Our target is thioredoxin from Nosema, a member of a family of small redox proteins. The site we will look at takes in its Cys-Gly-Pro-Cys motif and the neighboring loops, strands and helices. Every structure you will hear about is a prediction, and every outcome is inferred from those structures, with nothing measured.

Here is the target sequence: MPLTVYKYAKKEQVEEKIKSLQTGAVIVFGIRPCGPCTVLESFINSWRPEISINLFELKAPEFEDMEDYRKKFDLKLFPTVSIVDKNMKIVETQIIPGGNKNVFINLVMKHKSLFE

And here is our starting design, a minibinder of 69 residues: QSLEAIERELRRLERIIMNMPVDHFFLPDEEEEEEEEGLSPEERRHRRLMRIYFRLWRRYRRLKRRQQQ

Co-folded model of the target and the binder:
């Protein structure tokens, strides 16, 4: 089962899709321009996880509602990754220094039970 | 100012910012001036460039939306 990556411009689209999936999700917050964000994004593009994962790549300024999520997810530095449950409640949020793939993989796989 | 000129300036800023040696980036607040206390000269320049970039991008988006009407 593959990694499915969603890229939306609006928070309503994100929230509606997550609710419809009935599973946890990985939210990757980025900004442009940002070298470390690009490093992580490039890894995600090649990543083939052993489990089925729904991942939301939300990158300002194309994602237009980052300011609304700044408060909700307490976003300070980028890239940042949040793991949410099927009700979009935050399970864990971490800054991914330098876009480090190992930090990212460890965070996601720590919560693999949420993705079934 | 034309959409082509704005796009050219956005690409110019992207090249500069992408080559800066920082591990983390921040999202500039539209309404709030950033505190610069305790920042290195490189961090201050980075924050200023990010503010300029996002202001210009918001302007570009508004103009692009009007063109598509």
């Amino acid at each position: 089962m593959p990694l499915t990556v969603y890229k939306y411009a609006k928070k309503e689209q994100v929230e509606e899709k997550i609710k419809s999936l009935q599973t946890g999700a990985v939210i990757v917050f980025g900004i442009r321009p940002c070298g470390p964000c690009t490093v992580l994004e490039s890894f995600i593009n090649s990543w083939r996880p052993e489990i089925s994962i729904n991942l939301f790549e939300l990158k300002a300024p194309e994602f237009e509602d980052m300011e609304d999520y700044r408060k909700k997810f307490d976003l300070k530095l980028f890239p940042t990754v949040s793991i949410v449950d099927k009700n979009m409640k935050i399970v864990e949020t971490q800054i991914i220094p330098g876009g480090n793939k190992n930090v990212f993989i460890n965070l996601v796989m720590k919560h693999k039970s949420l993705f079934e | 100012q034309s959409l082509e000129a704005i796009e050219r300036e956005l690409r110019r800023l992207e090249r500069i910012i992408m080559n800066m040696p920082v591990d983390h980036f921040f999202l500039p607040d539209e309404e709030e001036e950033e505190e610069e206390e305790g920042l290195s000269p490189e961090e201050r320049r980075h924050r200023r460039l990010m503010r300029i970039y996002f202001r210009l991008w918001r302007r570009y988006r508004r103009l692009k939306r009007r063109q598509q009407q």

On the target, the stretch from Ile31 to Thr38 runs through that motif. Around it lie Ala60 to Arg70, rich in charged residues, and the largely nonpolar Leu77, Phe78, Ile95 and Pro97. Our starting binder has two helices joined by a long loop, and the model cannot place it on the target with confidence.

We begin with H24E and P28E, and the modeled complex suggests that together they loosen binding. Both replacements add negative charge to a binder loop that is already very acidic, which may be unhelpful. But neither design docks convincingly, so we have no contacts to check that against.

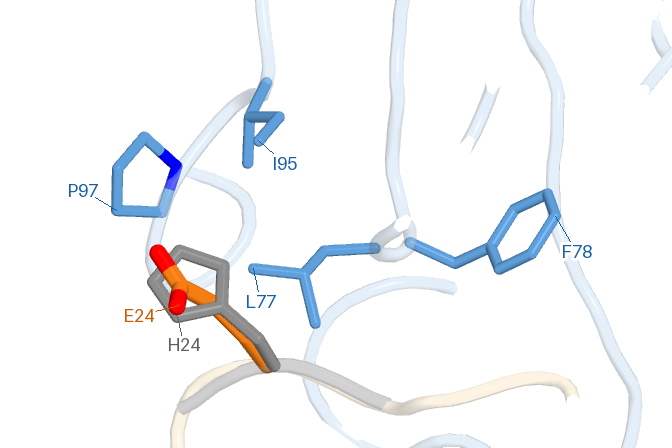
H24E near the target's Leu77, Phe78, Ile95 and Pro97, with the old side chain in gray, the new one in orange and target residues in blue. The close-ups each come from a single predicted structure, whose polar contacts are dashed; the discussion ignores those that don't recur across predictions.

Take H24F, and the prediction places it level with the best design so far, still our starting sequence. This variant does settle into a pose, with the binder's Phe24 against the target's Leu77, Ile95 and Pro97. A nonpolar ring suits such neighbors, yet it brings no clear gain, and we leave it behind.

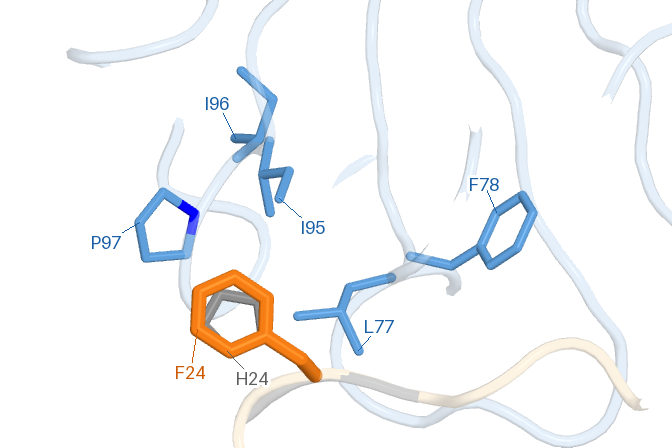
H24F beside the target's Leu77, Phe78, Ile95, Ile96 and Pro97.

With F25Y, the binder is expected to grip the target about the same. The replacement adds a hydroxyl to an aromatic ring in the loop. The placement is uncertain with or without it, so we learn little about what the ring touches.

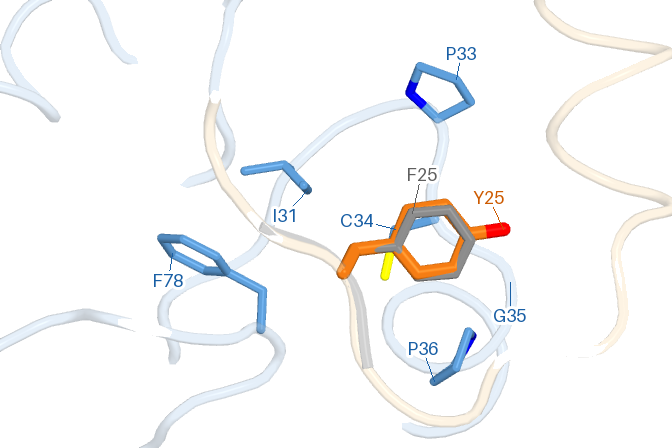
F25Y with the target's Ile31, Pro33 to Pro36, and Phe78.

Modeling suggests that P28Y leaves binding essentially unchanged. Trading a rigid proline for tyrosine should free the loop's backbone and offer a large surface, but there is still no dependable pose.

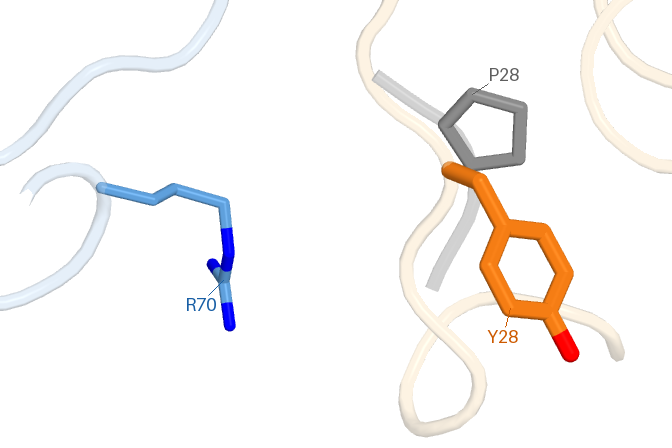
P28Y near the target's Arg70.

Now H24T with D29K, a pair that the prediction puts above the best design so far. The binder now has a defined pose, with its Thr24 resting on the target's Leu77 and Pro97, and its Lys29 against the target's Arg70. Threonine offers a small nonpolar surface, while lysine makes the loop less acidic and, being positive like arginine, presumably touches it through its carbon chain. We cannot divide the credit, and we carry both forward.

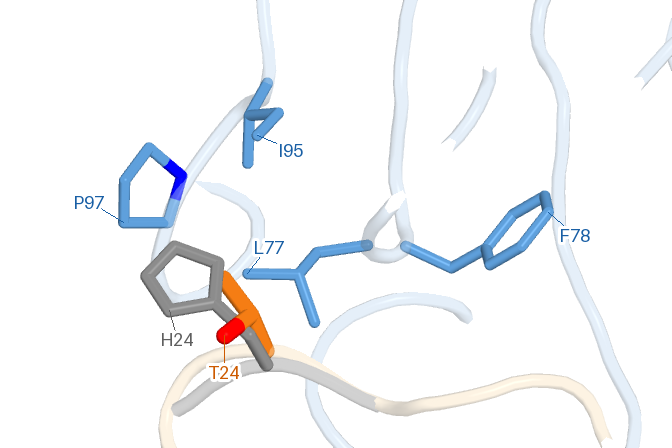
H24T beside the target's Leu77, Phe78, Ile95 and Pro97.

With W57Y, in the binder's second helix, the predicted grip stays about the same. Tryptophan lies against the target's Pro61, and so does tyrosine. Proline rings pack well on aromatic faces, and apparently either face will do. We keep the tryptophan.

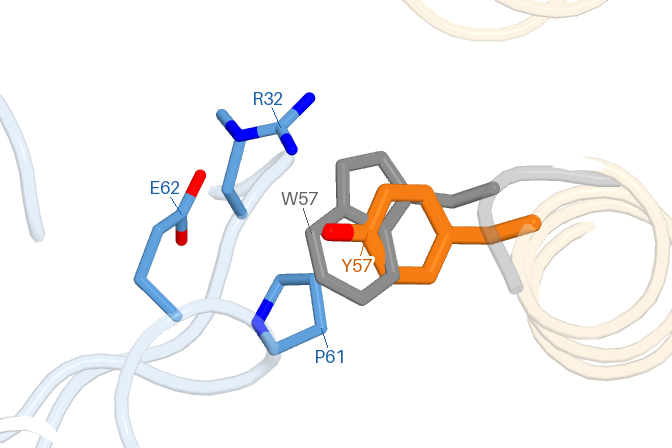
W57Y with the target's Arg32, Pro61 and Glu62.

The modeled complex suggests that M18E with D23E makes no real difference to binding. The binder's Met18, in the first helix, covers the target's Pro33, Cys34 and Gly35, whereas glutamate only grazes these and Thr38. In the loop, Glu23 keeps Asp23's contact with the target's Pro97 and its backbone hydrogen bond to Gly98, though it packs less on that glycine. A salt bridge from the binder's Arg61 to the target's Glu64 also disappears, at no evident net cost. We adopt neither replacement.

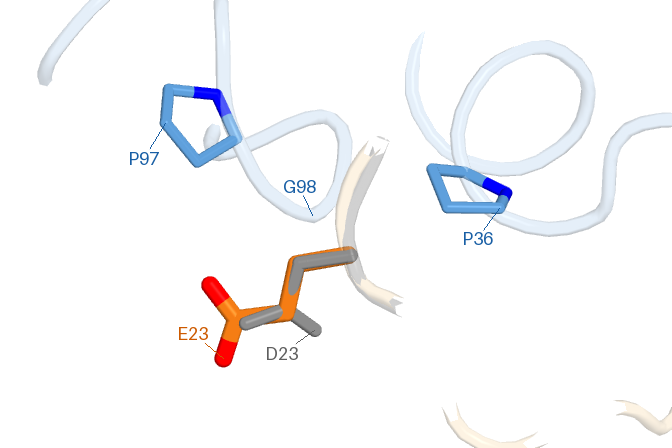
D23E near the target's Pro36, Pro97 and Gly98.

At the same positions, M18I with D23T falls below the best design so far in the prediction. The model can no longer place the binder reliably, so the packing on the target's Pro33 to Gly35 and the bond to Gly98 are in doubt. Both new side chains branch right next to the backbone, which could disturb the helix or the loop, but we cannot say which matters.

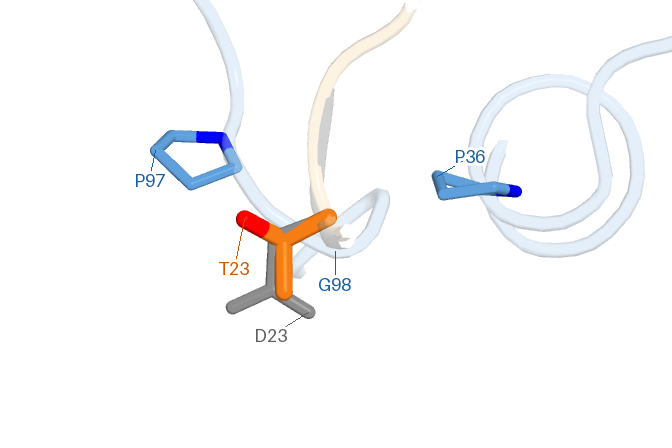
D23T near the target's Pro36, Pro97 and Gly98.

With M18F and W57Y, the binder is computed to hold on about as well as before. Its Phe18 gives up the target's Pro33 but covers Cys34, Gly35 and Thr38, while Tyr57 stays on Pro61. The salt bridge to the target's Glu64 is lost again, which suggests it is dispensable. Our design stays as it is.

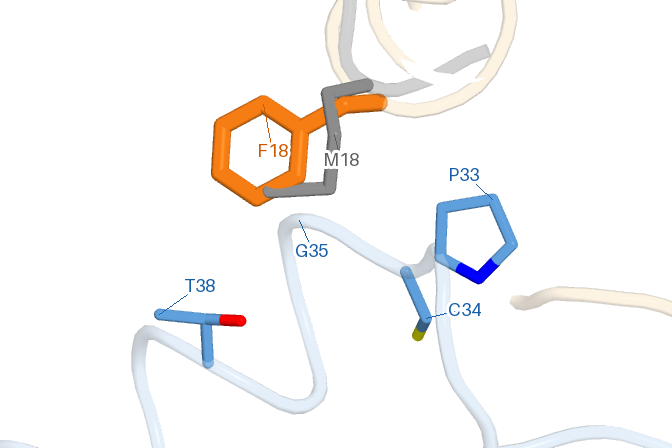
M18F beside the target's Pro33, Cys34, Gly35 and Thr38.

For H46Q with M50Q, both in the second helix, the modeled complex suggests tighter binding. His46 has no lasting contact, and Gln46 only brushes the target's Ile31. Met50 packs on the target's Ile31 and Pro33, while Gln50 stays on Ile31 and hydrogen bonds to the backbone of Arg32 and Pro33. An amide can satisfy exposed backbone groups as methionine cannot, which makes it the likelier source of the gain.

The rest of the interface shifts too. The binder's Met18, Phe26 and Phe54 pick up the target's Thr38, Leu77 and Ile31, respectively. Meanwhile its Glu14 loses a salt bridge to Arg32, Phe25 leaves Pro33, and Leu27 leaves Ile31. Both replacements go forward.

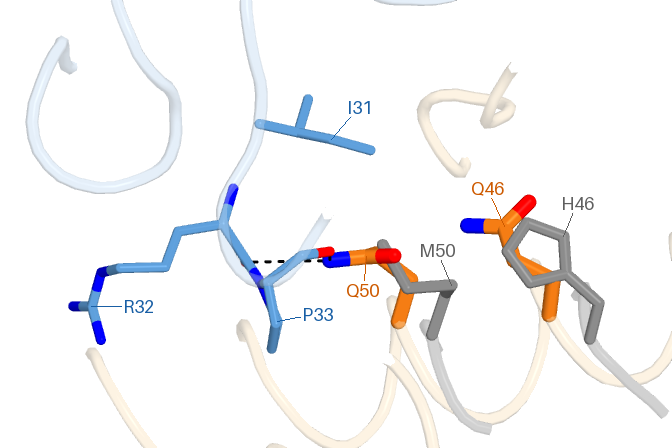
M50Q and H46Q with the target's Ile31, Arg32 and Pro33.

Next, I17Y with T24Y lands far below the best design so far in the prediction. The binder's Ile17 sits on the target's Pro33, and its Thr24 on Leu77 and Pro97. With tyrosine at both positions, no trustworthy pose remains. Either ring might crowd the interface, and this variant alone cannot tell us which.

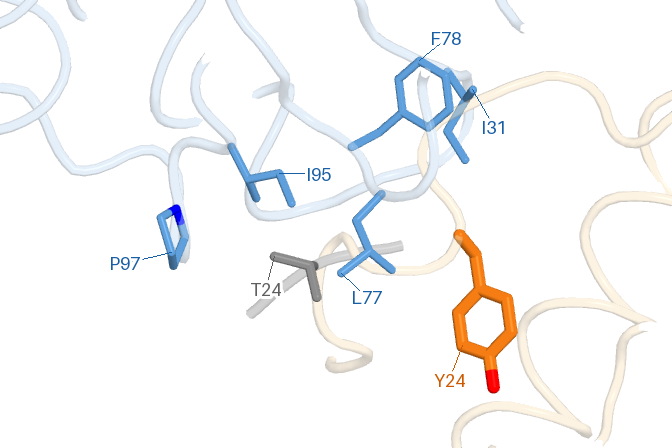
T24Y, with the variant laid onto the earlier design's pose, near the target's Ile31, Leu77, Phe78, Ile95 and Pro97.

With I17Y alone, the binder is predicted to grip far worse, and again the model cannot settle on a placement. So this replacement is enough for a large loss, and the effect of T24Y remains unknown. I would infer that the space against the target's Pro33 fits a compact isoleucine but not a long ring.

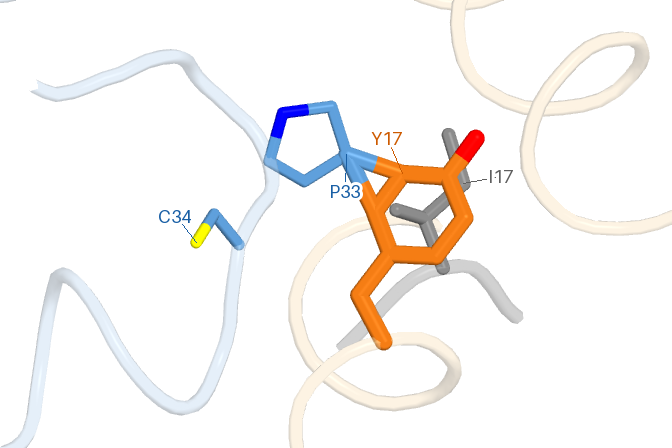
I17Y beside the target's Pro33 and Cys34.

Modeling suggests that M18V with R65N weakens binding. The binder's Met18 now spans the target's Pro33 to Gly35 and Thr38, but the shorter valine reaches only Pro33. In the second helix, Asn65 loses Arg65's slight touch on the target's Glu64, along with the positive charge. Lost packing may contribute, though the variant with Glu18 held level on light contact. Valine also shares isoleucine's branching, which helices tend to disfavor, but neither is tested alone here.

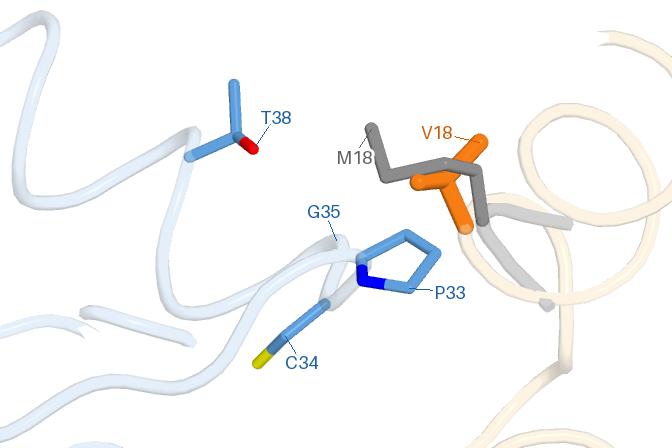
M18V with the target's Pro33, Cys34, Gly35 and Thr38.

Back in the loop, L27F comes out above the best design so far in the prediction. The binder's Leu27 packs on the target's Met66, Arg70 and Phe78. Phenylalanine keeps all of these and also reaches Ile31 and Glu67. The broader ring seems to fill this partly nonpolar hollow more completely, and since it is the only replacement, it gets the credit. We keep it.

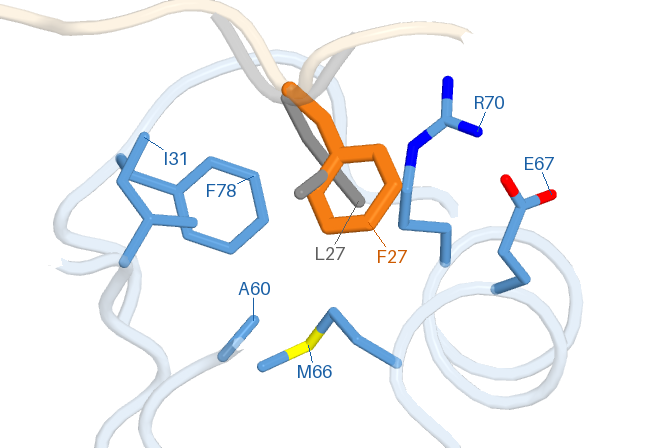
L27F among the target's Ile31, Ala60, Met66, Glu67, Arg70 and Phe78.

With Q46Y and Y53F, the expected grip is far worse. The binder's Tyr46 only skims the target's Ile31 and Pro33, little more than glutamine does. Phe53 still packs on the target's Arg32 and Pro33 and adds Pro61, but it lacks the hydroxyl, and Tyr53's hydrogen bond to Arg32 is gone. Elsewhere, the binder's Asp23 stops packing on Pro97 and Gly98, and Gln50 on Ile31. New contacts from its Lys29 to Arg70 and its Arg61 to Glu64 do not compensate. The missing hydrogen bond is a plausible cause, although Tyr46 could also be responsible.

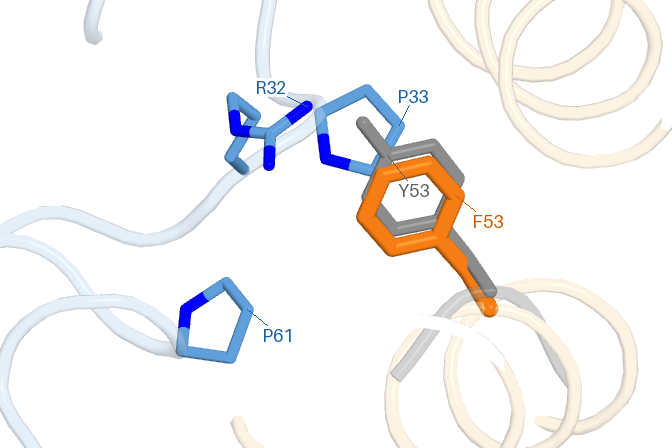
Y53F beside the target's Arg32, Pro33 and Pro61.

The modeled complex suggests that V22L strengthens binding. Valine and leucine at this loop position both make only glancing contact with the target's Pro36, so the contacts do not explain the gain. Leucine may favor a useful loop shape, but that is a guess. We carry it forward.

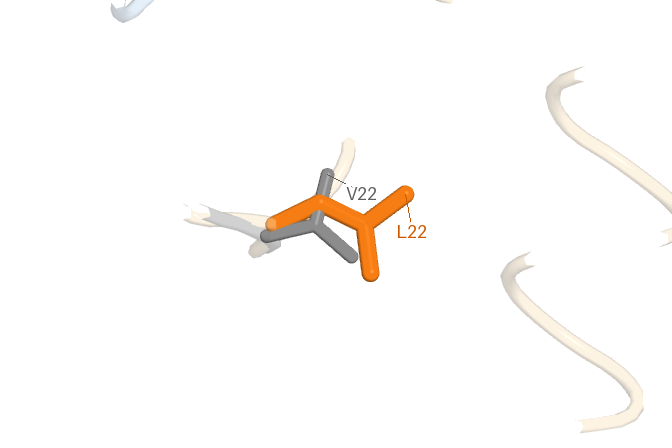
V22L, with no target residue close enough to be drawn.

As for Q50L, the prediction sets it far below the best design so far. Leucine packs on the target's Ile31 and Pro33 but cannot make glutamine's hydrogen bonds to the backbone of Arg32 and Pro33. The binder's Trp57 also loses the target's Glu62, while its Glu14 regains the salt bridge to Arg32 and its Lys29 touches Arg70. This replacement isolates position 50 and, in agreement with the earlier methionine, suggests that the site wants a polar partner for its backbone.

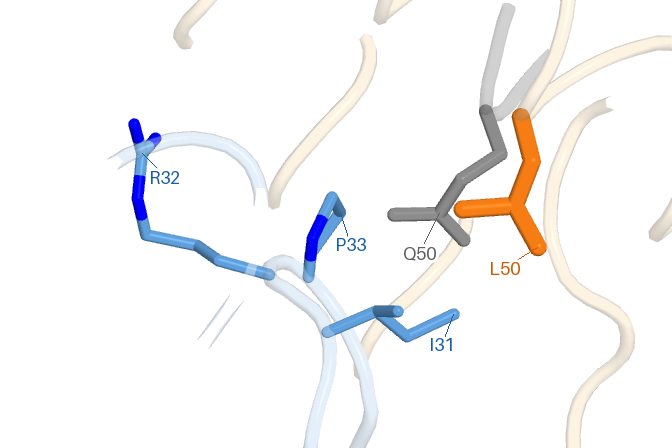
Q50L with the target's Ile31, Arg32 and Pro33.

Our best design overall therefore carries V22L, H24T, L27F, D29K, H46Q and M50Q. It is predicted to bind far better than the starting design, and its interface is modeled with confidence.

Here is its sequence: QSLEAIERELRRLERIIMNMPLDTFFFPKEEEEEEEEGLSPEERRQRRLQRIYFRLWRRYRRLKRRQQQ

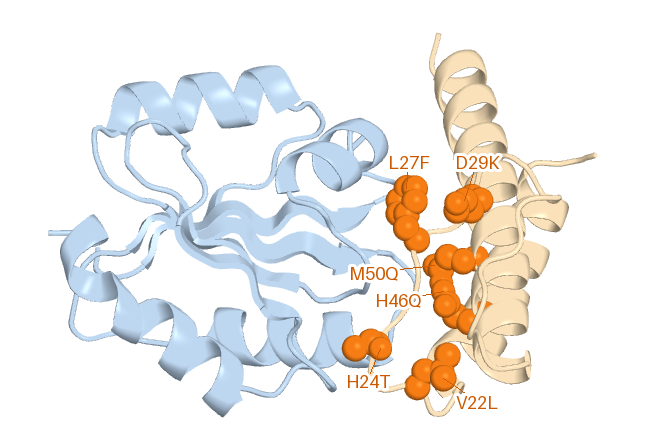
The whole final complex, with the target in pale blue, the binder in pale orange and the side chains that differ from the start as orange spheres.

So what does this target want? Around its Ile31 to Pro33, the predictions favor close packing combined with hydrogen bonds. That means a compact Ile17 on the binder's first helix, with Met18 lying over the motif, and Gln50 and Tyr53 on the second helix as polar partners. Nearby, the binder's Phe54 and Trp57 cover the target's Pro61, and tyrosine appears to serve equally well at 57.

In the binder's loop, the predictions favor Phe27 in the hollow by the target's Met66 and Phe78, and leucine at 22. Its Thr24 and Phe26 rest on the target's Leu77, while the backbones of Asp23 and Phe25 hydrogen bond to Gly98 and Phe78, respectively. The salt bridges seem to matter less.

The predictions argue most clearly against tyrosine at binder position 17 and leucine at 50. More tentatively, since these changes come in pairs, they also disfavor removing Tyr53's hydroxyl, putting valine or isoleucine at 18, and adding acidic residues to the loop.